The target is the large ribosomal subunit protein uL30 from Pyrococcus furiosus: MAKLAVIRIRGRVNVKRPVRDTLAMLRLHRVNHCVIVDDTPSYLGMLQKAKDYITWGEINAETLAKLIRKRGRLIGNKPVTDEYVKEKLGMTIEEFAQKVVNGEMSLKDLPNLKPVFRLHPPRGGFRGSKKRSFKEGGALGYRGEKINELIERML

The starting design is a 67-residue minibinder: SLVEEVERLIERVTNMEEKDIYREVLATLKYMSEKRGNMGSARIRRRLEELKRMVLAQIAEDIRRAQ

In silico complex, binder last:
């Protein structure tokens, strides 16, 4: 099973209600926000419903660790540090990320971690039209492991 | 097999938008399972059972709305 990183890349203008509700359930309220979800049929169905506004793919442990370190925020807008993760879970950020990707832990196991990562706009842009799917050479939808390089450009 | 059973059930959905979603979800589960080397494990079975329940619920909804 896999952890999926989901990034919202299109804004709110003229979003039909079923899609708007889906984006809200995913907690993707703003462009460049990123969430991590399981690959359950329920989540996959939601991603398909919102496919014209998001991109997603399988996040690996290295990228997740960087995401947590650079963009992870605790309640009170404090950064996530190795000291905090060691205090709460007895491990480093890298070890935690590996266990999350392996399915041994959840991001929710780290107390006070905010569920949404606010990313910087990607260096070099999304490298494709925001009106076409990744499969067609655009920016939208499923991009598999290519999600990791996009996240790296948004840290 | 469970995959074939779910495929047959998806084709019974009359709401075309939902049918297309379920087709893509199934295709994604198969692709991701094959890519990660997760054979016919309990995890894949659990995901397919979850999808089956969603599809059955949609079929029931389709029948109700047709009445």
């Amino acid at each position: 099973m896999a952890k999926l990183a989901v990034i919202r890349i299109r804004g709110r203008v003229n979003v039909k209600r079923p899609v708007r509700d889906t984006l809200a359930m995913l907690r993707l309220h703003r462009v460049n926000h990123c969430v991590i979800v399981d690959d359950t049929p329920s989540y996959l169905g939601m991603l398909q419903k919102a496919k014209d506004y998001i991109t997603w793919g399988e996040i690996n442990a290295e990228t997740l660790a960087k995401l947590i370190r650079k963009r992870g925020r605790l309640i009170g807008n404090k950064p996530v540090t190795d000291e905090y993760v060691k205090e709460k879970l007895g491990m480093t950020i890298e070890e935690f990320a590996q266990k999350v990707v392996n399915g041994e832990m959840s991001l929710k196991d780290l107390p006070n971690l905010k569920p949404v990562f606010r990313l910087h706009p990607p260096r070099g842009g999304f490298r494709g039209s925001k009106k076409r799917s990744f499969k067609e050479g655009g920016a939208l939808g499923y991009r598999g492991e290519k999600i990791n390089e996009l996240i790296e450009r948004m840290l | 097999s469970l995959v074939e059973e779910v495929e047959r059930l998806i084709e019974r959905v009359t709401n075309m938008e939902e049918k297309d979603i379920y087709r893509e979800v199934l295709a994604t589960l198969k692709y991701m399972s094959e890519k990660r080397g997760n054979m016919g494990s309990a995890r894949i079975r659990r995901r397919l059972e979850e999808l089956k329940r969603m599809v059955l619920a949609q079929i029931a909804e389709d029948i109700r709305r047709a009445q």

The site centres on a target helix carrying P41, S42, L44, G45, Q48 and K49. Beside it lie the target's N-terminal M1, Y142 and the acidic D39, E58 and E145. The binder covers the target helix mostly with nonpolar residues from its helices 2 and 3, while its E18, K35 and R47 form salt bridges.

All structures and outcomes here are computed from predicted models of the interface, not measured. Each trial is compared with the parent, meaning the best design so far. Residues belong to the binder unless marked as the target's.

## Trial 1: E18M

With E18M, the parent is predicted to be matched as a binder, so it stays. E18, on helix 2, forms a salt bridge with target K49, whereas methionine only grazes that lysine. The bridge appears dispensable, although new ones from R36 to target D39 and E58 may offset its loss.

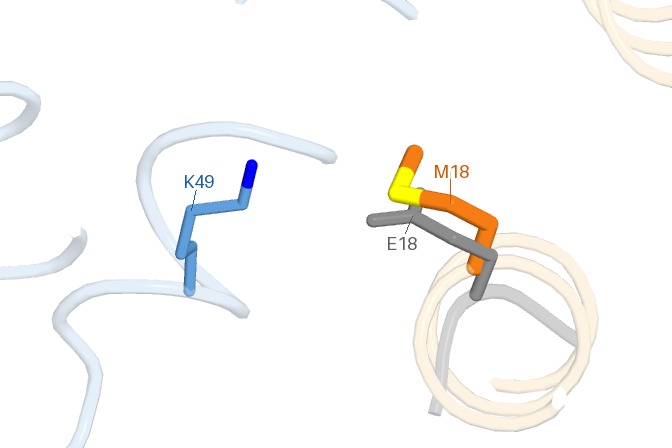
E18M beside target K49, with the old side chain gray, the new one orange and the target residue blue. Only one of the repeated predictions is pictured each time, with dashes for its possible hydrogen bonds; a bond that most other predictions lack is treated as absent in the text.

## Trial 2: E18M/I44F

Against the target, E18M/I44F is predicted to perform far worse than the parent and is dropped. No reliable placement of the binder emerges. In the parent, I44 on helix 3 has no consistent target contact, so the larger ring may disturb the binder's own packing in this sequence, but the contacts cannot establish that.

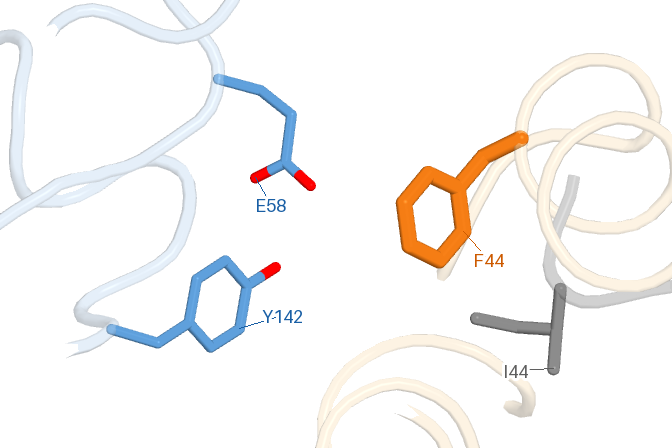
I44F with target E58 and Y142, the parent overlaid on the variant's pose.

## Trial 3: I21Y/L29I/R36W

The modelled outcome of I21Y/L29I/R36W is a greatly destabilized complex, and the parent stays. These helix 2 positions originally meet target G45, Q48 and K49 (I21), target L44 (L29) and target M1 (R36). The variant docks differently: Y21 lies against target R30, H33 and R118, W36 meets target M25, and I29 has no steady partner. Two large rings may fit the original site poorly, though no single change can be blamed.

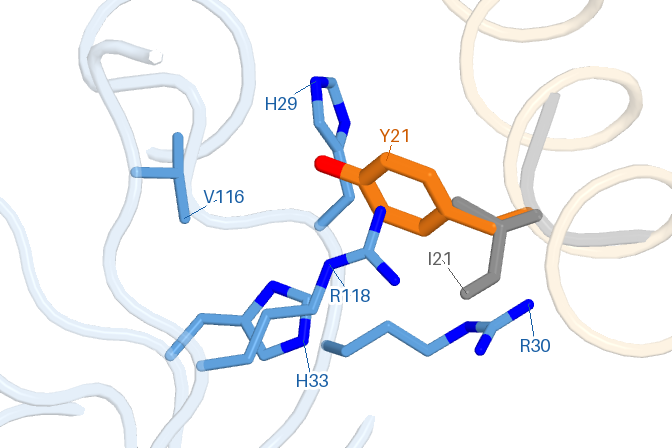
I21Y with target H29, R30, H33, V116 and R118, the parent overlaid on the variant's pose.

## Trial 4: R36Y/R43S

Binding-wise, R36Y/R43S is predicted to be severely impaired and is discarded. Both arginines rest on target M1 in the parent, and R36 also hydrogen bonds to its backbone. Replacing both may loosen that end of the interface, but the variant's position is too uncertain to interpret.

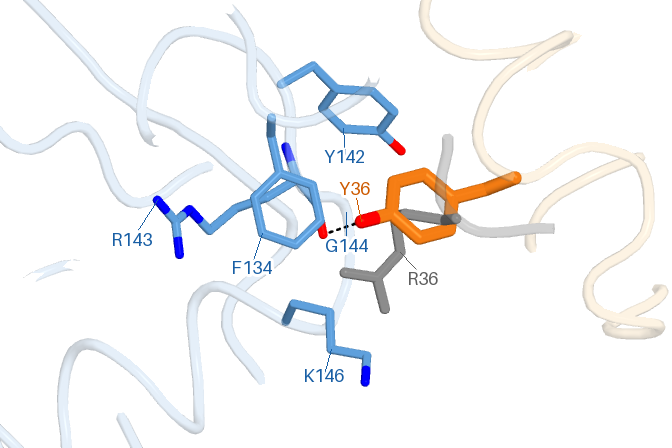
R36Y with target F134, Y142, R143, G144 and K146, the parent overlaid on the variant's pose.

## Trial 5: T14E/K35R/R43S

No effect on affinity is expected from T14E/K35R/R43S, so the parent stays. Loop position 14 has no regular target contact either way. R35 preserves the positive charge and the salt bridge to target E145, while the short S43 only skims target M1. Elsewhere, R36 gains salt bridges to target D39 and E58.

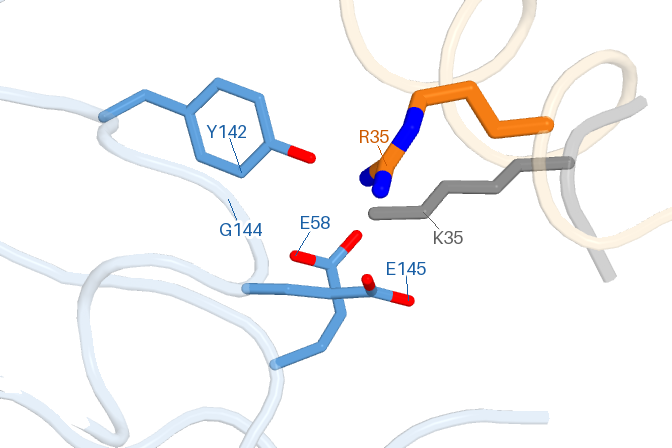
K35R with target E58, Y142, G144 and E145.

## Trial 6: R43S

If R43S is made alone, the variant is expected to match the parent, which is retained. Serine gives up most of the contact with target M1, and R47 loses its hydrogen bond to the backbone of target D39, while R36 again pairs with target D39 and E58. Since serine is tolerated, trial 4 probably reflects R36Y or the combination.

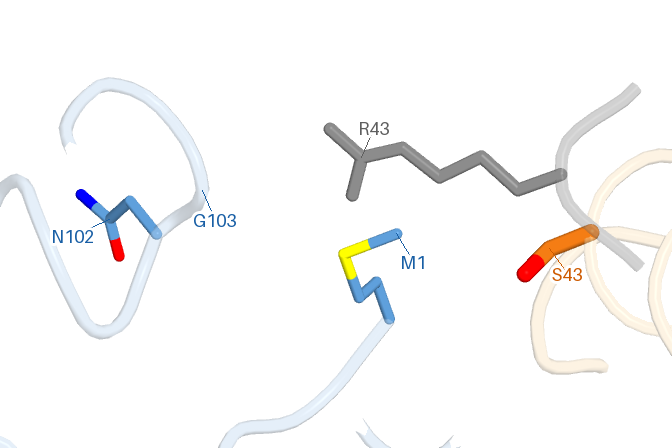
R43S with target M1, N102 and G103.

## Trial 7: E24N/M32F/N38L

Against the target, E24N/M32F/N38L is predicted to perform better, and it becomes the parent. M32, on helix 2, lies against target D39 and E58. Phenylalanine keeps both and also reaches target L4 and Y142, plausibly because a broad ring covers more nonpolar surface than a slender methionine.

N24 touches target Q48 as the glutamate does, and loop position 38 has no steady contact in either model. M32F is thus the likeliest contributor, but it is not tested alone.

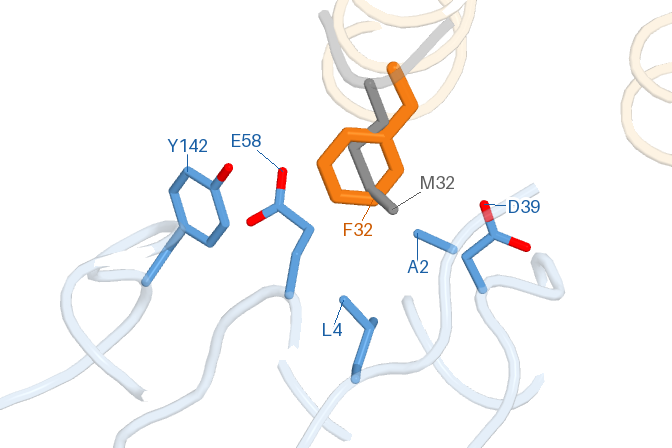
M32F among target A2, L4, D39, E58 and Y142.

## Trial 8: E18M/I44F

On this parent, the computed outcome of E18M/I44F is a slightly more stable complex, and both changes carry forward. M18 replaces the salt bridge to target K49 with packing, which suits the long hydrocarbon stem of a lysine. F44 makes no consistent target contact, so any contribution is probably indirect.

The same pair fares far worse in trial 2. The contacts don't explain the reversal, but it shows how much a change can depend on the surrounding sequence.

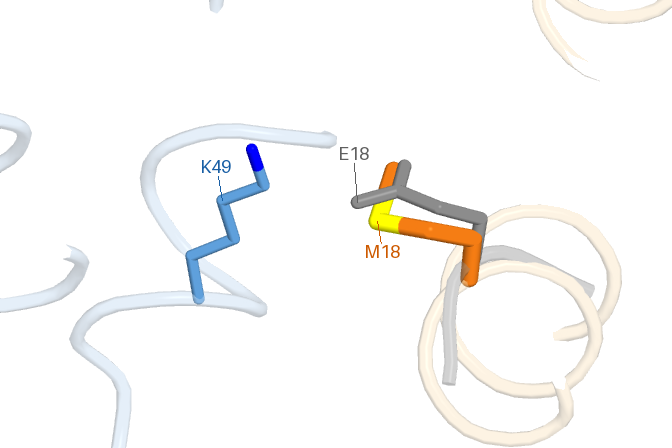
E18M next to target K49.

## Trial 9: S33A

Binding-wise, S33A is predicted to be slightly improved, making it the new parent. Serine at this helix 2 position has no steady partner, whereas alanine sits against target M1. A methyl group suits a methionine neighbour better than a hydroxyl does, and alanine also favors helices. Either property could account for the gain.

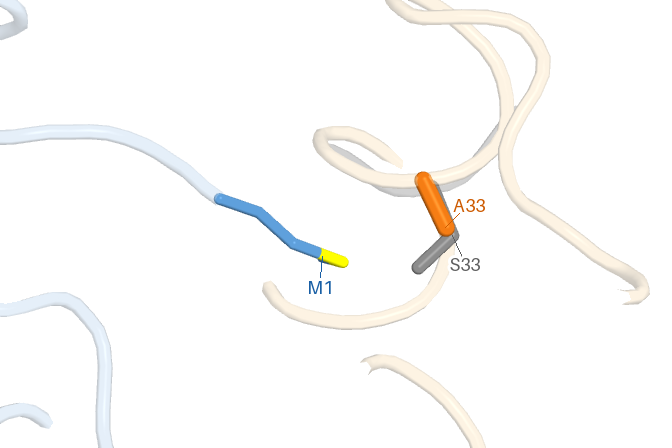
S33A next to target M1.

## Trial 10: M18Y/Y31I

The expected effect of M18Y/Y31I on affinity is negligible, and neither is kept. Y18 hydrogen bonds to target K49 in place of methionine's packing. Y31 only brushes target E58 and Y142, so little seems lost when isoleucine falls out of contact. K35 also loses its bridge to target E145, while I21 picks up target G45.

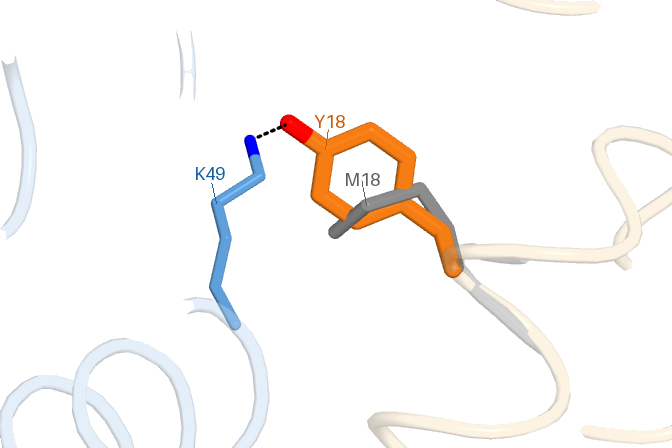
M18Y next to target K49.

## Trial 11: R36F/M54F

If R36F/M54F goes ahead, predicted binding equals the parent's, so the parent stays. F36 still lies against target M1 and A2, though without arginine's backbone hydrogen bond. On helix 3, F54 covers target P41 and S42 just as methionine does. Neither ring finds a new partner, which may explain the tie. An aromatic residue at 36 can evidently be tolerated in this setting.

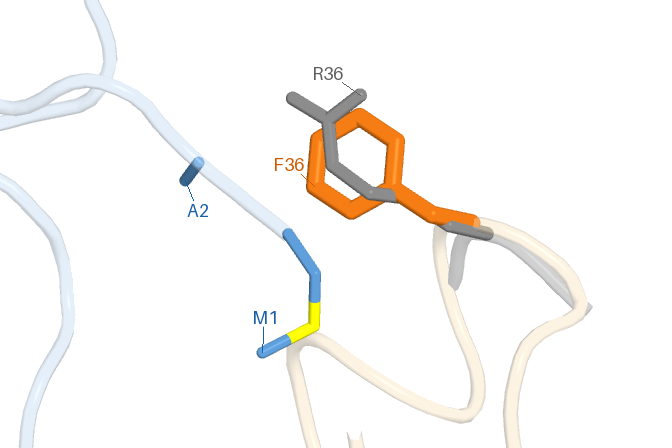
R36F with target M1 and A2.

## Trial 12: K35R/R43S/R47Y

Against the target, K35R/R43S/R47Y is modelled on par with the parent and is not adopted. R35 keeps the salt bridges to target E58 and E145, and S43 still touches target M1. On helix 3, Y47 exchanges the salt bridge to target D39 for a hydrogen bond, stays against target D39, T40 and P41, and adds target M1. Reach and a hydrogen bond donor may matter more here than charge.

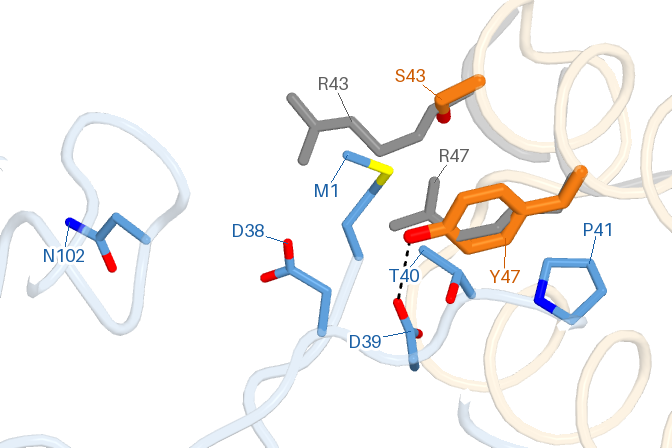
R47Y and R43S with target M1, D38, D39, T40, P41 and N102.

## Trial 13: R36N

The predicted outcome of R36N is a complex of unchanged stability, and the parent stays. The shorter asparagine loses the hydrogen bond to the backbone of target M1 and the packing against target A2, leaving only a glancing contact with that methionine. Those arginine contacts seem to contribute little in this parent.

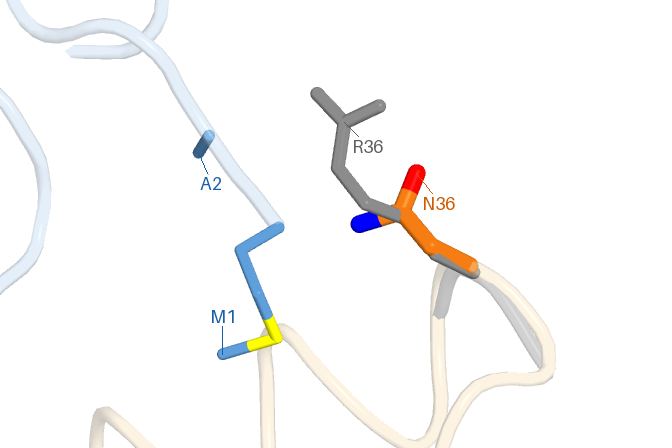
R36N with target M1 and A2.

## Trial 14: R36K

Binding-wise, R36K is computed to be unchanged and is not kept. Lysine preserves the positive charge but, like asparagine, hardly reaches target M1. With charged and neutral replacements faring alike, position 36 does not appear to need a charge.

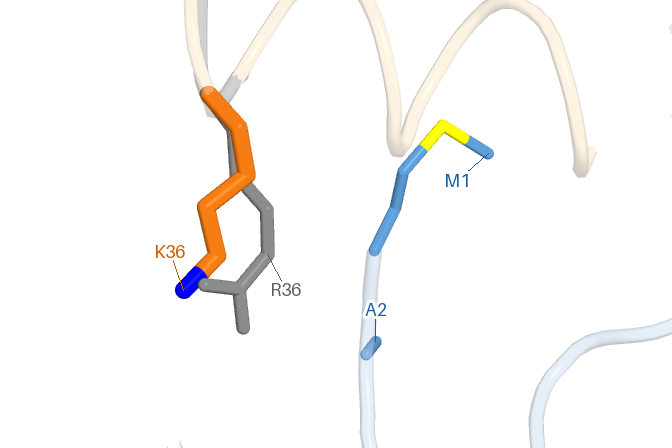
R36K with target M1 and A2.

## Trial 15: I21H

No effect on affinity is expected from I21H, so isoleucine stays. I21 lies against target Q48 and K49, whereas the more polar histidine just grazes target G45. Nearby M18, N24 and V25 lose contacts too. New hydrogen bonds from R43 and E50 to the target backbone at N102 and S42 may compensate, so the tie need not mean that position 21 is unimportant.

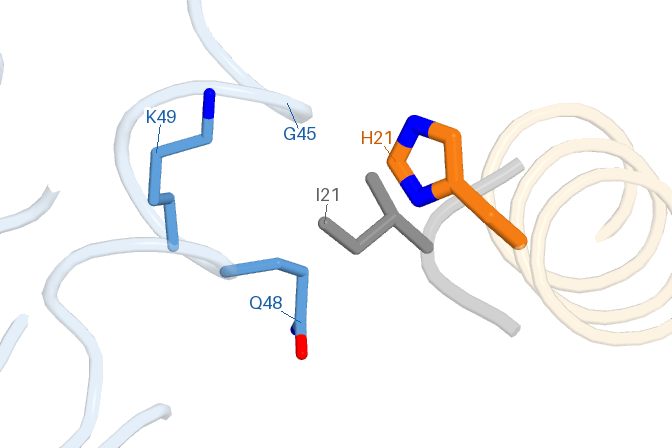
I21H with target G45, Q48 and K49.

## Trial 16: I21Y/F32R/R47Q

If I21Y/F32R/R47Q goes ahead, the parent is predicted to be the better binder by far, so it stays. R32 forms salt bridges with target D39 and E58 but gives up the ring's contacts with target A2 and L4. Q47 hydrogen bonds to target D39 without arginine's salt bridge or packing, and Y21 meets target G45 and K49.

The binder shifts, taking V25 and T28 off target L44. The new charge pairs apparently cannot repay the lost packing, although the individual changes cannot be separated.

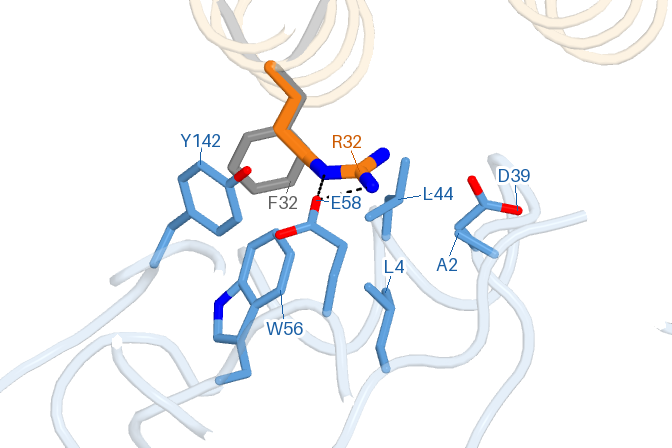
F32R with target A2, L4, D39, L44, W56, E58 and Y142, the parent overlaid on the variant's pose.

## Trial 17: R43E/R47K/M54I

Against the target, R43E/R47K/M54I is predicted to perform on par with the parent, which is retained. K47 keeps the salt bridge to target D39, and I54 still covers target P41 and S42. E43 hydrogen bonds to the backbone of target M1 but brings a negative charge close to target D39, effects that may roughly cancel.

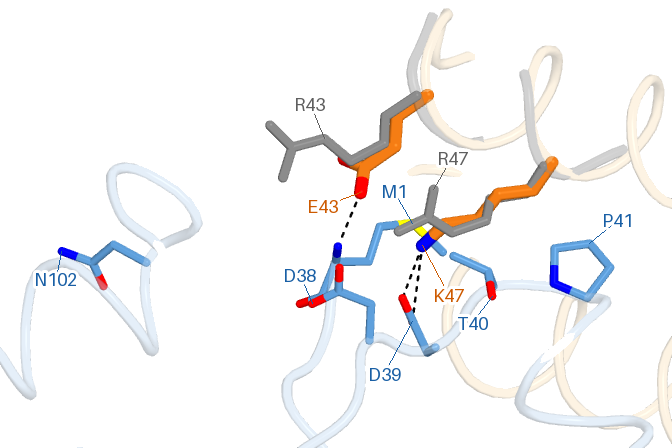
R47K and R43E with target M1, D38, D39, T40, P41 and N102.

## Trial 18: V25I/F32I/A33V

In the model, V25I/F32I/A33V leaves the complex about as stable as before, and the parent stays. I32 retains target A2 and E58 but loses target L4, D39 and Y142. Meanwhile I25 adds target G45, V33 stays on target M1, and T28 and Y31 take up contact with target Y142. These neighbours may make up for the missing ring.

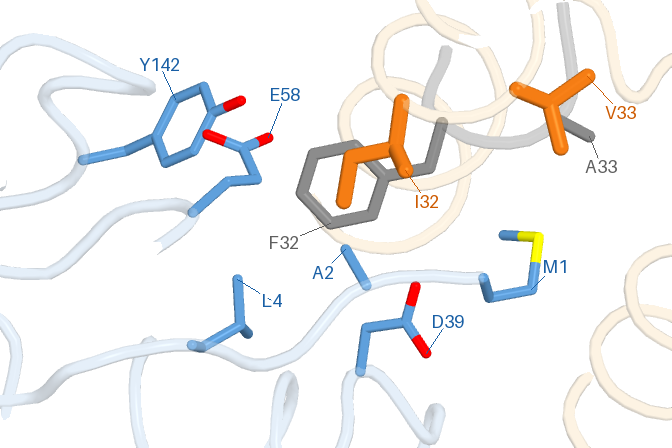
F32I and A33V with target M1, A2, L4, D39, E58 and Y142.

## The final design and what the target wants

The best design overall comes from trial 9. It carries E18M/E24N/M32F/S33A/N38L/I44F and is predicted to bind far better than the start, with a confidently modelled interface.

Its sequence is: SLVEEVERLIERVTNMEMKDIYRNVLATLKYFAEKRGLMGSARFRRRLEELKRMVLAQIAEDIRRAQ

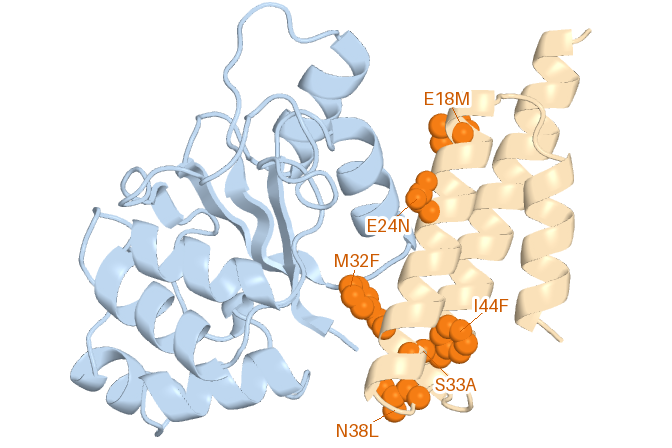
The final complex, with the target pale blue, the binder pale orange and side chains that differ from the start as orange spheres.

The predictions favor a largely nonpolar face over target P41 and L44, supplied by V25, T28, L29, L51 and M54, with I21 and M18 extending it to target K49. Position 32 suits a hydrophobic side chain: phenylalanine reaches target L4 and Y142, and isoleucine holds level alongside other changes. A small nonpolar residue at 33 suits target M1, which L38 also touches in the final model.

For the acidic part of the site, the favored designs have lysine or arginine at 35, facing target E58 and E145. At 47 they have a long side chain that both bonds to target D39 and lies against target P41, such as arginine, lysine or tyrosine. Positions 36 and 43 are permissive in the final background, and 54 accepts other hydrophobic residues.

The predictions argue against trading packing for polar contacts at 32 and 47 together. They also suggest caution with tyrosine at 21 and with tyrosine or tryptophan at 36, which appear only in combinations that fare far worse, though none is tested alone.